The starting design was a 77-residue helical minibinder directed at a bacterial RNA-binding protein.

Target: MSGLTHLIIDGSNILHAWPELRALLKRDRDAARARLIDRLAPIHDLEAIRLTLVFDGRGPELVVEHPVGPASFSIIYTPAGTTADDVIEQLVARSATPATCLVATDDQAERSTIEAAGAAWCSARELEARSATASQRQTANTARLNRQTAKTWRTPPPC

Starting design: QSEEEEEIDRFARRFIAALDNGDEEAAFEILRRFANSPLWTRFLRRILRMFDQRGEPSPEDVLFDIILALIVARAAR

The predicted pose of the binder on its target:
């Protein structure tokens, strides 16, 4: 996607779409959410874009967390009475450049709303492939760096 | 058009000044003025350009924070 600045992910949709996550979701919702965050981190690290992952409802207030660290990778938990779809629509509709937003979802109604607001969407399967590609590139980069640093890791402890 | 451009410029400068002074309430009232206006996109782009010229915070972070503030205000109703 040329000119992409913001990848927005309907978390509940992806949790039910990826086979690994769907299976885990049946047993432990928090673990499934944490696994999704882990699988998305390579995309954020390698593509230099804002990444926003939206999950439905944790309590009376909207919560934003950055468990990976950077402010540009945000996890939003919607408040009661507000759905992930609502938050995603606002992120797109209020954007100065909706055409540079990409929303990952298999939900047809959400896709129609996103397109009407001027943004693009990708399928859950396309997101999974993007994640796998990014993860493989990150693993290759780490192996290269570890080979380079192995020669220097005998530095004595600081006094 | 000229009048609209002057209005946008005036309120964009006031918004930046309010943020610089830590006056979050004044800054948000300016956002509210434009949030449902046909001038919203032009107003937003003017603000983001001003932040881009300043270098910090990034326009993308400013945009995200503005949108979150509007979402929170809507949910609080």
């Amino acid at each position: 996607m040329s000119g992409l600045t913001h990848l927005i992910i309907d978390g509940s949709n992806i949790l039910h779409a990826w086979p690994e996550l769907r299976a885990l979701l049946k047993r432990d919702r928090d673990a499934a959410r944490a696994r999704l965050i882990d699988r998305l981190a390579p995309i954020h690290d390698l593509e230099a874009i804002r990444l926003t992952l939206v999950f439905d409802g944790r309590g009376p207030e909207l919560v934003v967390e950055h468990p990976v660290g950077p402010a540009s990778f945000s996890i939003i938990y919607t408040p009661a009475g507000t759905t992930a779809d609502d938050v995603i629509e606002q992120l797109v509709a209020r954007s100065a450049t909706p055409a540079t937003c990409l929303v990952a979802t298999d939900d047809q109604a959400e896709r129609s709303t996103i397109e009407a607001a001027g943004a693009a969407w990708c399928s859950a399967r396309e997101l999974e492939a993007r994640s796998a590609t990014a993860s493989q590139r990150q693993t290759a980069n780490t192996a290269r760096l570890n080979r380079q640093t192995a020669k220097t890791w005998r530095t004595p402890p600081p006094c | 058009q000229s009048e609209e451009e002057e209005e946008i410029d005036r309120f964009a400068r006031r918004f930046i000044a309010a943020l610089d002074n830590g006056d979050e309430e004044a800054a948000f009232e300016i956002l509210r003025r434009f949030a449902n206006s046909p001038l919203w996109t032009r107003f937003l782009r003017r603000i983001l350009r001003m932040f881009d010229q300043r270098g910090e915070p990034s326009p993308e972070d400013v945009l995200f924070d503005i949108i979150l503030a509007l979402i929170v205000a809507r949910a609080a109703r």

All structures and binding effects described here were computed rather than measured.

Most contacts came from binder helix 4. Its F64 lay against target R50, T52, S74, I76 and L91, beside a salt bridge from binder D61 to target R50. Binder L63, I67, L68, I71 and V72 extended the contact across target strand, loop and helix. Binder A35, W40 and R45 hydrogen-bonded to target R94 and A96. Each variant was built on, and compared with, the best design so far, called the template.

## Variant 1

In the presence of R45E+E60F+D61E, predicted binding appeared greatly diminished. In the template, binder R45 hydrogen-bonded to the backbone of target A96, while binder E60 grazed target R50 and binder D61 paired with it. The variant could not be placed reliably, so neither the charge reversal, the added ring nor the longer acid could be singled out.

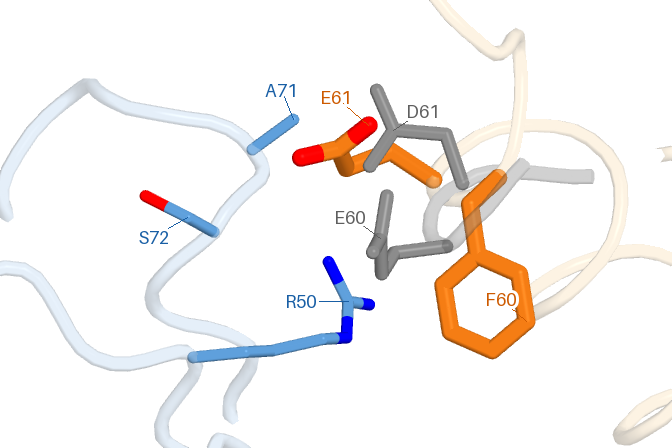
Binder D61E and E60F near target R50, A71 and S72, with old side chains gray, new ones orange and target residues blue. Here and below, any dashes link polar atoms that lie close in one sampled model; the discussion ignores those that don't recur across predictions.

## Variant 2

With L44N+E60V+I67V, binding was expected to decrease sharply. Binder L44 in helix 3 had rested on target A96, and binder I67 on target L91 and R94. Making one polar and shortening the other may have removed useful nonpolar surface, but without a dependable pose this remained conjecture.

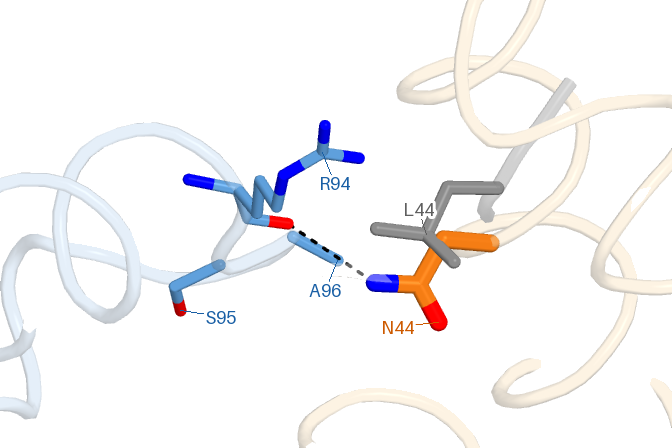
Binder L44N near target R94, S95 and A96.

## Variant 3

Following L68V, the binder was predicted to bind much more tightly. Valine kept the leucine's contact with target V64, and binder F64 now reached that residue too. The shorter side chain may have let helix 4 settle differently in this design, although so small a contact change hardly explained the gain. This variant became the template.

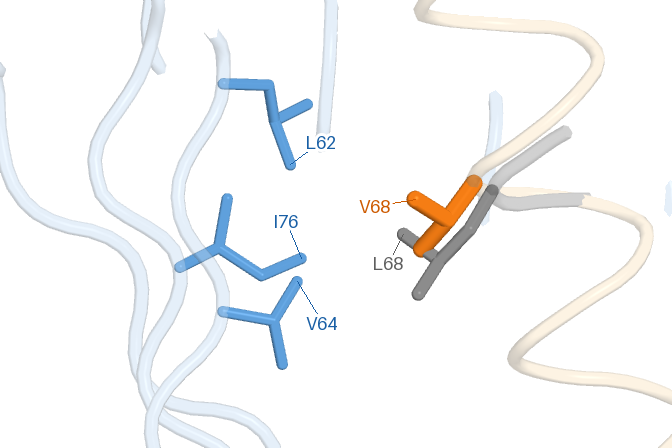
Binder L68V near target L62, V64 and I76.

## Variant 4

Modelled engagement of the target by L44M+V72A+A76R intensified. Binder M44, flexible and still nonpolar, stayed on target A96. Binder A72 only brushed target L62, and binder R76 found no lasting partner. Binder R45 added packing on target A96 and binder D61 on target A71 and S72, while binder F64 left target V64. No substitution could be credited alone, and all three were carried forward.

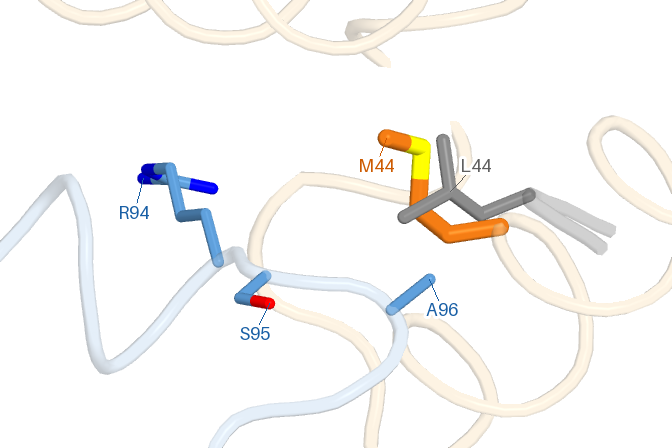
Binder L44M near target R94, S95 and A96.

## Variant 5

With R45Q+F64L, predicted affinity fell steeply. Binder F64 had spanned target H6, R50, T52, S74, I76 and L91, whereas leucine retained only R50. Binder Q45 also lacked the arginine's hydrogen bond to target A96. The wider loss at position 64 suggested that leucine could not cover the surface occupied by the ring.

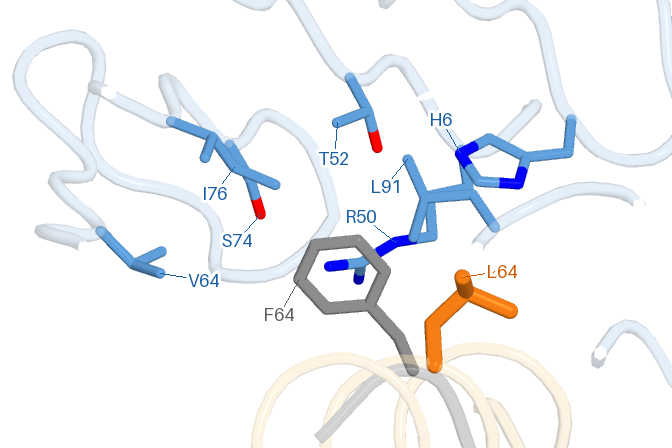
Binder F64L near target H6, R50, T52, S74, I76 and L91.

## Variant 6

In the presence of S58Y+A75L, modelled binding appeared enhanced. Binder L75 packed against target P79 and T82, which alanine had scarcely reached, and binder Y58, in a loop, grazed target A96. The added nonpolar surface plausibly outweighed packing lost by binder R45, F64 and I67. Both substitutions entered the template.

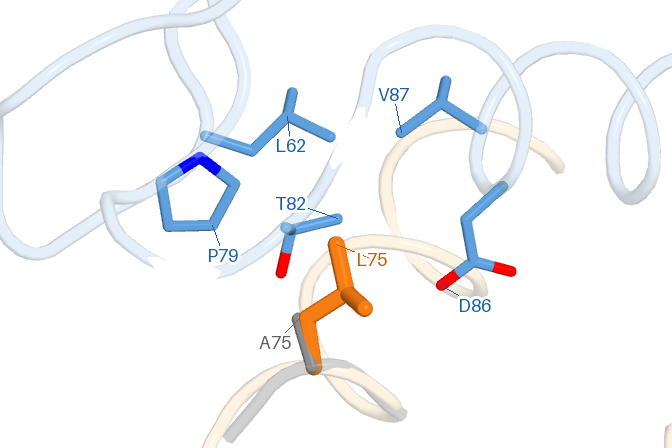
Binder A75L near target P79, T82 and V87.

## Variant 7

Once A35G+I71Y+L75W+R76G was introduced, binding was expected to drop far below the template's. In the template, binder A35 hydrogen-bonded through its backbone to target R94, I71 lay on target Q90 and L91, L75 covered target P79 and T82, and R76 had come to form a salt bridge with target E61. No reliable pose emerged. The larger rings may have crowded the interface, or the glycines may have loosened the helices.

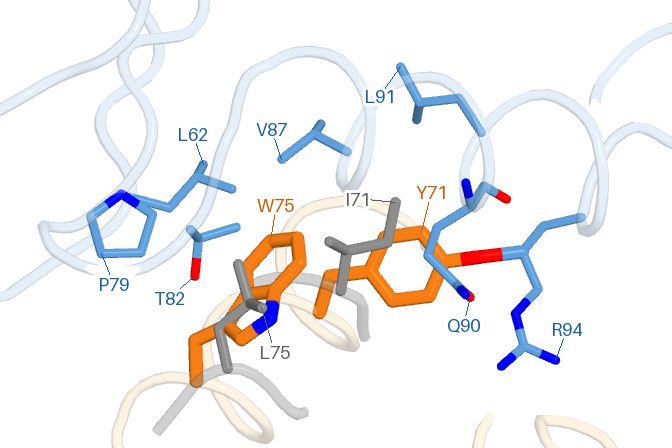
Binder L75W and I71Y near target P79, T82, Q90 and L91.

## Variant 8

Following E6R+D52A+V68L+R74Q, the binder was predicted to bind about as tightly as the template. Restored binder L68 sat more fully on target L62, V64 and I76, and binder I71 reached target R94. Binder Q74 lost the arginine's glancing contact with target D86 and Q90, while positions 6 and 52 stayed uninvolved. The extra packing brought no net benefit, and the template was kept.

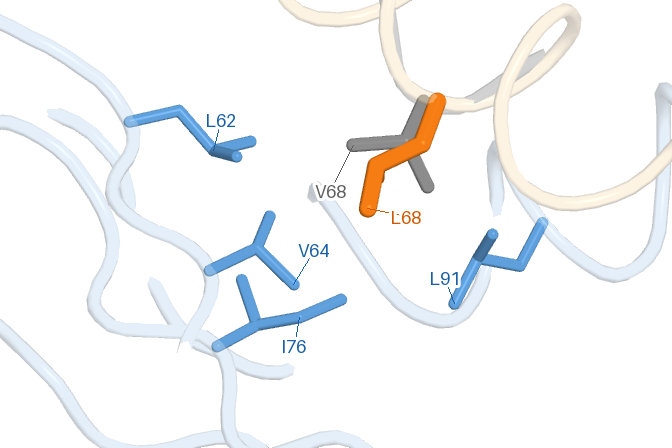
Binder V68L near target L62, V64, I76 and L91.

## Variant 9

Computed engagement by N21A+T41R+L63M+R74Q strengthened. Binder R41 in helix 3 reached the backbone of target A93, which threonine had not, and binder Q74 now hydrogen-bonded to target R94. Binder L48, Y58 and L70 gained packing on target T97, A96 and R94, respectively. Binder positions 21 and 63 made no lasting contact.

Arginine can donate a hydrogen bond to an exposed carbonyl, and neutral glutamine can accept one from arginine, so both suited this helix end. Yet R74Q had formed no such bond in variant 8, and the gain belonged to the set. All four were carried forward.

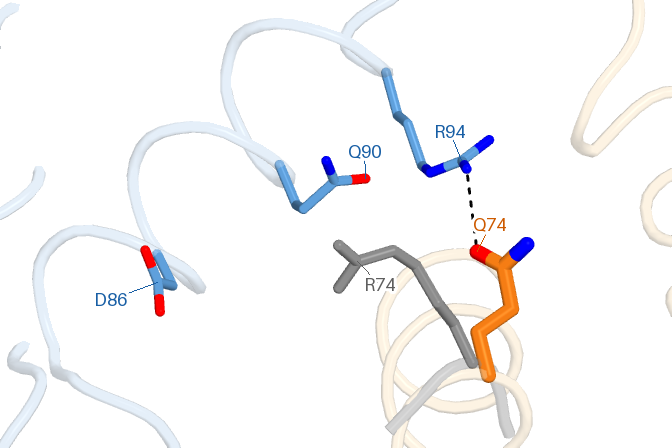
Binder R74Q near target D86, Q90 and R94.

## Variant 10

With D61Y+F64S, predicted affinity fell a long way. Binder Y61 still touched target R50 and S72 but could not form the salt bridge, which binder D65 took up. Binder S64, like leucine earlier, kept only target R50. A replacement charge pair apparently could not make up for the combined loss of the aspartate and the phenylalanine ring.

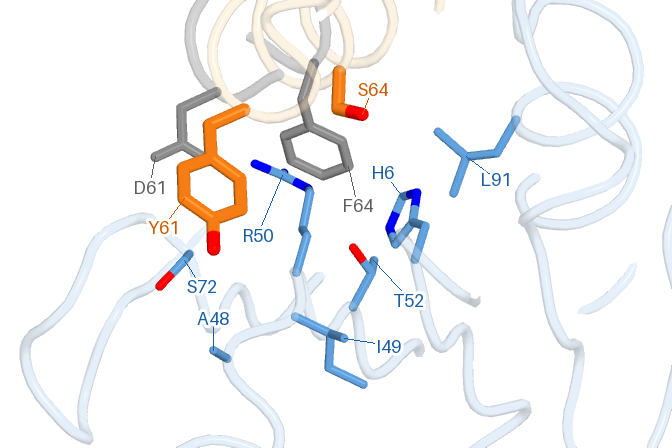
Binder F64S and D61Y near target H6, R50, T52, S72 and L91.

## Variant 11

In the presence of R76N, predicted binding appeared unaffected. Binder N76 gave up the salt bridge to target E61 and only skimmed target P60 and E61. Binder L48 gained a contact, while D61 and F64 lost some packing. The bridge seemed dispensable, as charge pairs at an interface's edge often are. The template kept R76.

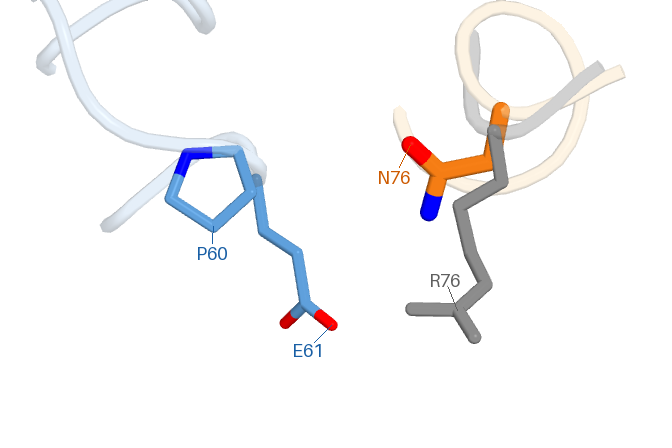
Binder R76N near target P60 and E61.

## Variant 12

With V62P, binding was expected to stay level. Neither residue at this binder position held contact with the target, although binder W40 lost its hydrogen bond to the target R94 backbone. Proline usually disrupts helices but may have been tolerated this early in helix 4. It was not adopted.

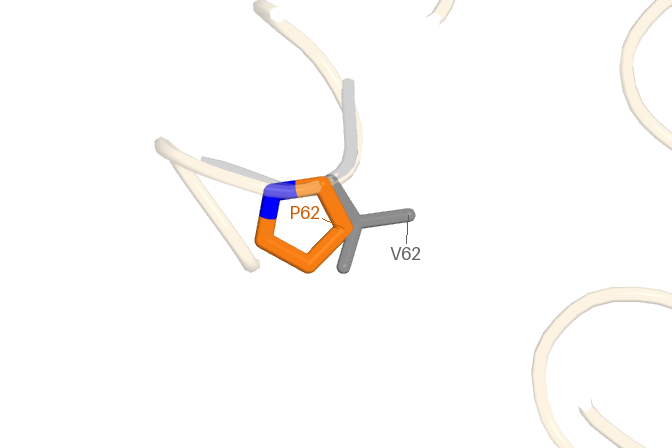
Binder V62P, with no target residue close enough to draw.

## Variant 13

Following E4D+R49E+D52I, the binder was predicted to hold the target about as tightly as before. These binder positions in helices 1 and 3 had no persistent target contact before or after, which probably explained why even a charge reversal was tolerated. Binder L48 slipped off target T97, and the template stood.

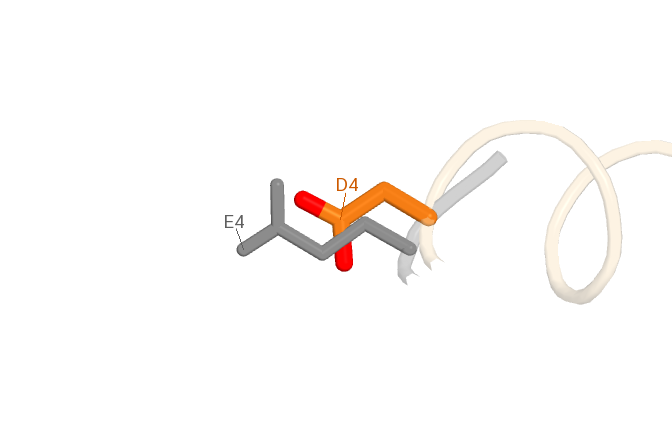
Binder E4D, with no target residue close enough to draw.

## Variant 14

Modelled engagement by E24D persisted essentially unchanged. The shortened acid in binder helix 2 remained off the interface. Elsewhere, binder R41 gained a hydrogen bond to the target S95 backbone and binder F64 lost target L91. The substitution was left behind.

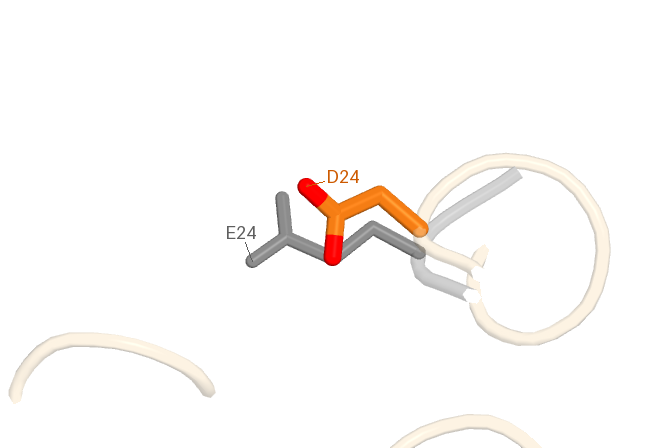
Binder E24D, with no target residue close enough to draw.

## Variant 15

With E4D+F28M, predicted affinity held steady. Neither binder position engaged the target before or after, and binder F64 again lost target L91. Unlike the ring at position 64, the one at 28 seemed replaceable. The template was retained.

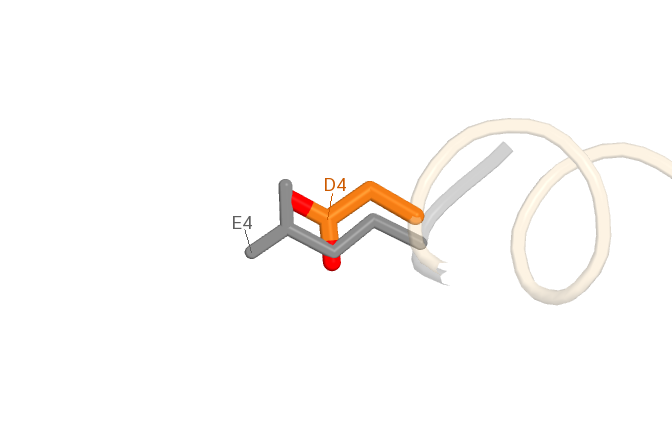
Binder E4D, with no target residue close enough to draw.

## Variant 16

In the presence of R45Q+V68L, computed binding appeared unaffected. Binder Q45 hydrogen-bonded to the target A96 backbone, which R45 no longer did, and binder R41 bonded to target S95. Binder L68 again lay on target L62, V64 and I76. Valine's early advantage thus seemed to depend on the surrounding design. Neither substitution was kept.

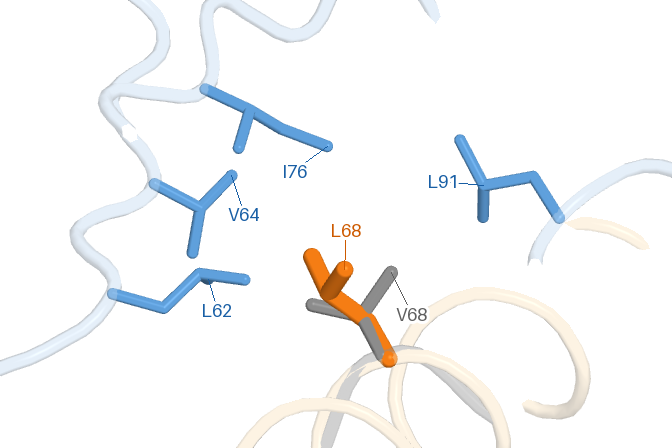
Binder V68L near target L62, V64, I76 and L91.

## Variant 17

Once R41I+V68F was introduced, binding was expected to decrease. Binder F68 packed on target V64, S74, I76 and L91, but the side chain of binder I41 could not hydrogen-bond to target A93. Binder M44, L48 and Y58 all lost their packing on target A96 or T97, despite new polar contacts from binder R45 and E60. The missing arginine or the bulkier ring may have shifted the binder off this loop.

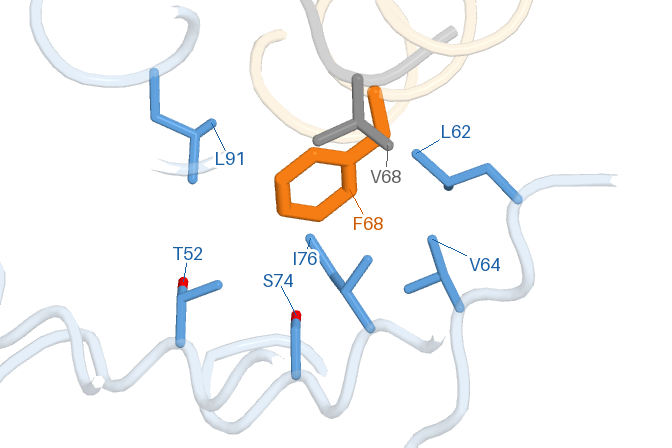
Binder V68F near target V64, S74, I76 and L91.

## Variant 18

Following R45Q alone, the binder was predicted to bind about as tightly as the template. Binder Q45 bonded to the target A96 backbone, and binder R41 added backbone bonds to target S95 and A96, without a net gain. This tolerance pointed to F64L as the likelier cause of the loss in variant 5. The template kept R45.

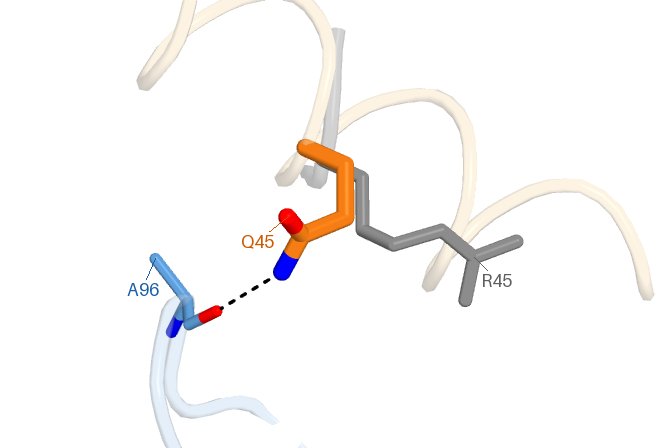
Binder R45Q near target A96.

## What the predictions favor

The best design was variant 9, carrying N21A+T41R+L44M+S58Y+L63M+L68V+V72A+R74Q+A75L+A76R. Its interface was modelled with confidence, and its predicted binding far exceeded that of the starting design.

Final design: QSEEEEEIDRFARRFIAALDAGDEEAAFEILRRFANSPLWRRFMRRILRMFDQRGEPYPEDVMFDIIVALIAAQLRR

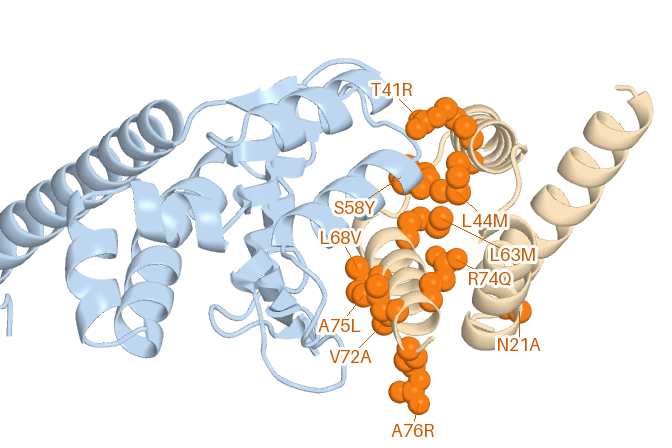
The final complex, with the target pale blue, the binder pale orange and side chains that differ from the start as orange spheres.

The predictions favored phenylalanine at binder position 64, spread over target H6, R50, T52, S74 and L91, with D61 countering the charge of target R50. Along helix 4, they favored aliphatic residues: binder I67, L70 and I71 against the target helix bearing Q90, L91 and R94, and binder L75 on target P79 and T82. Valine or leucine served at binder position 68 in later designs.

Around target A93 to T97, the favored arrangement combined hydrogen bonds from binder A35, W40, R41 and Q74 with packing from binder M44, L48 and Y58, though none of these was tested alone. Binder positions 45 and 76 accepted neutral amides, and changes away from the interface offered little by themselves.

The predictions argued most consistently against shrinking binder F64. They also disfavored combinations that replaced binder D61, made position 44 polar while shortening I67, paired rings at 71 and 75 with helical glycines, or joined a nonpolar residue at 41 to a ring at 68.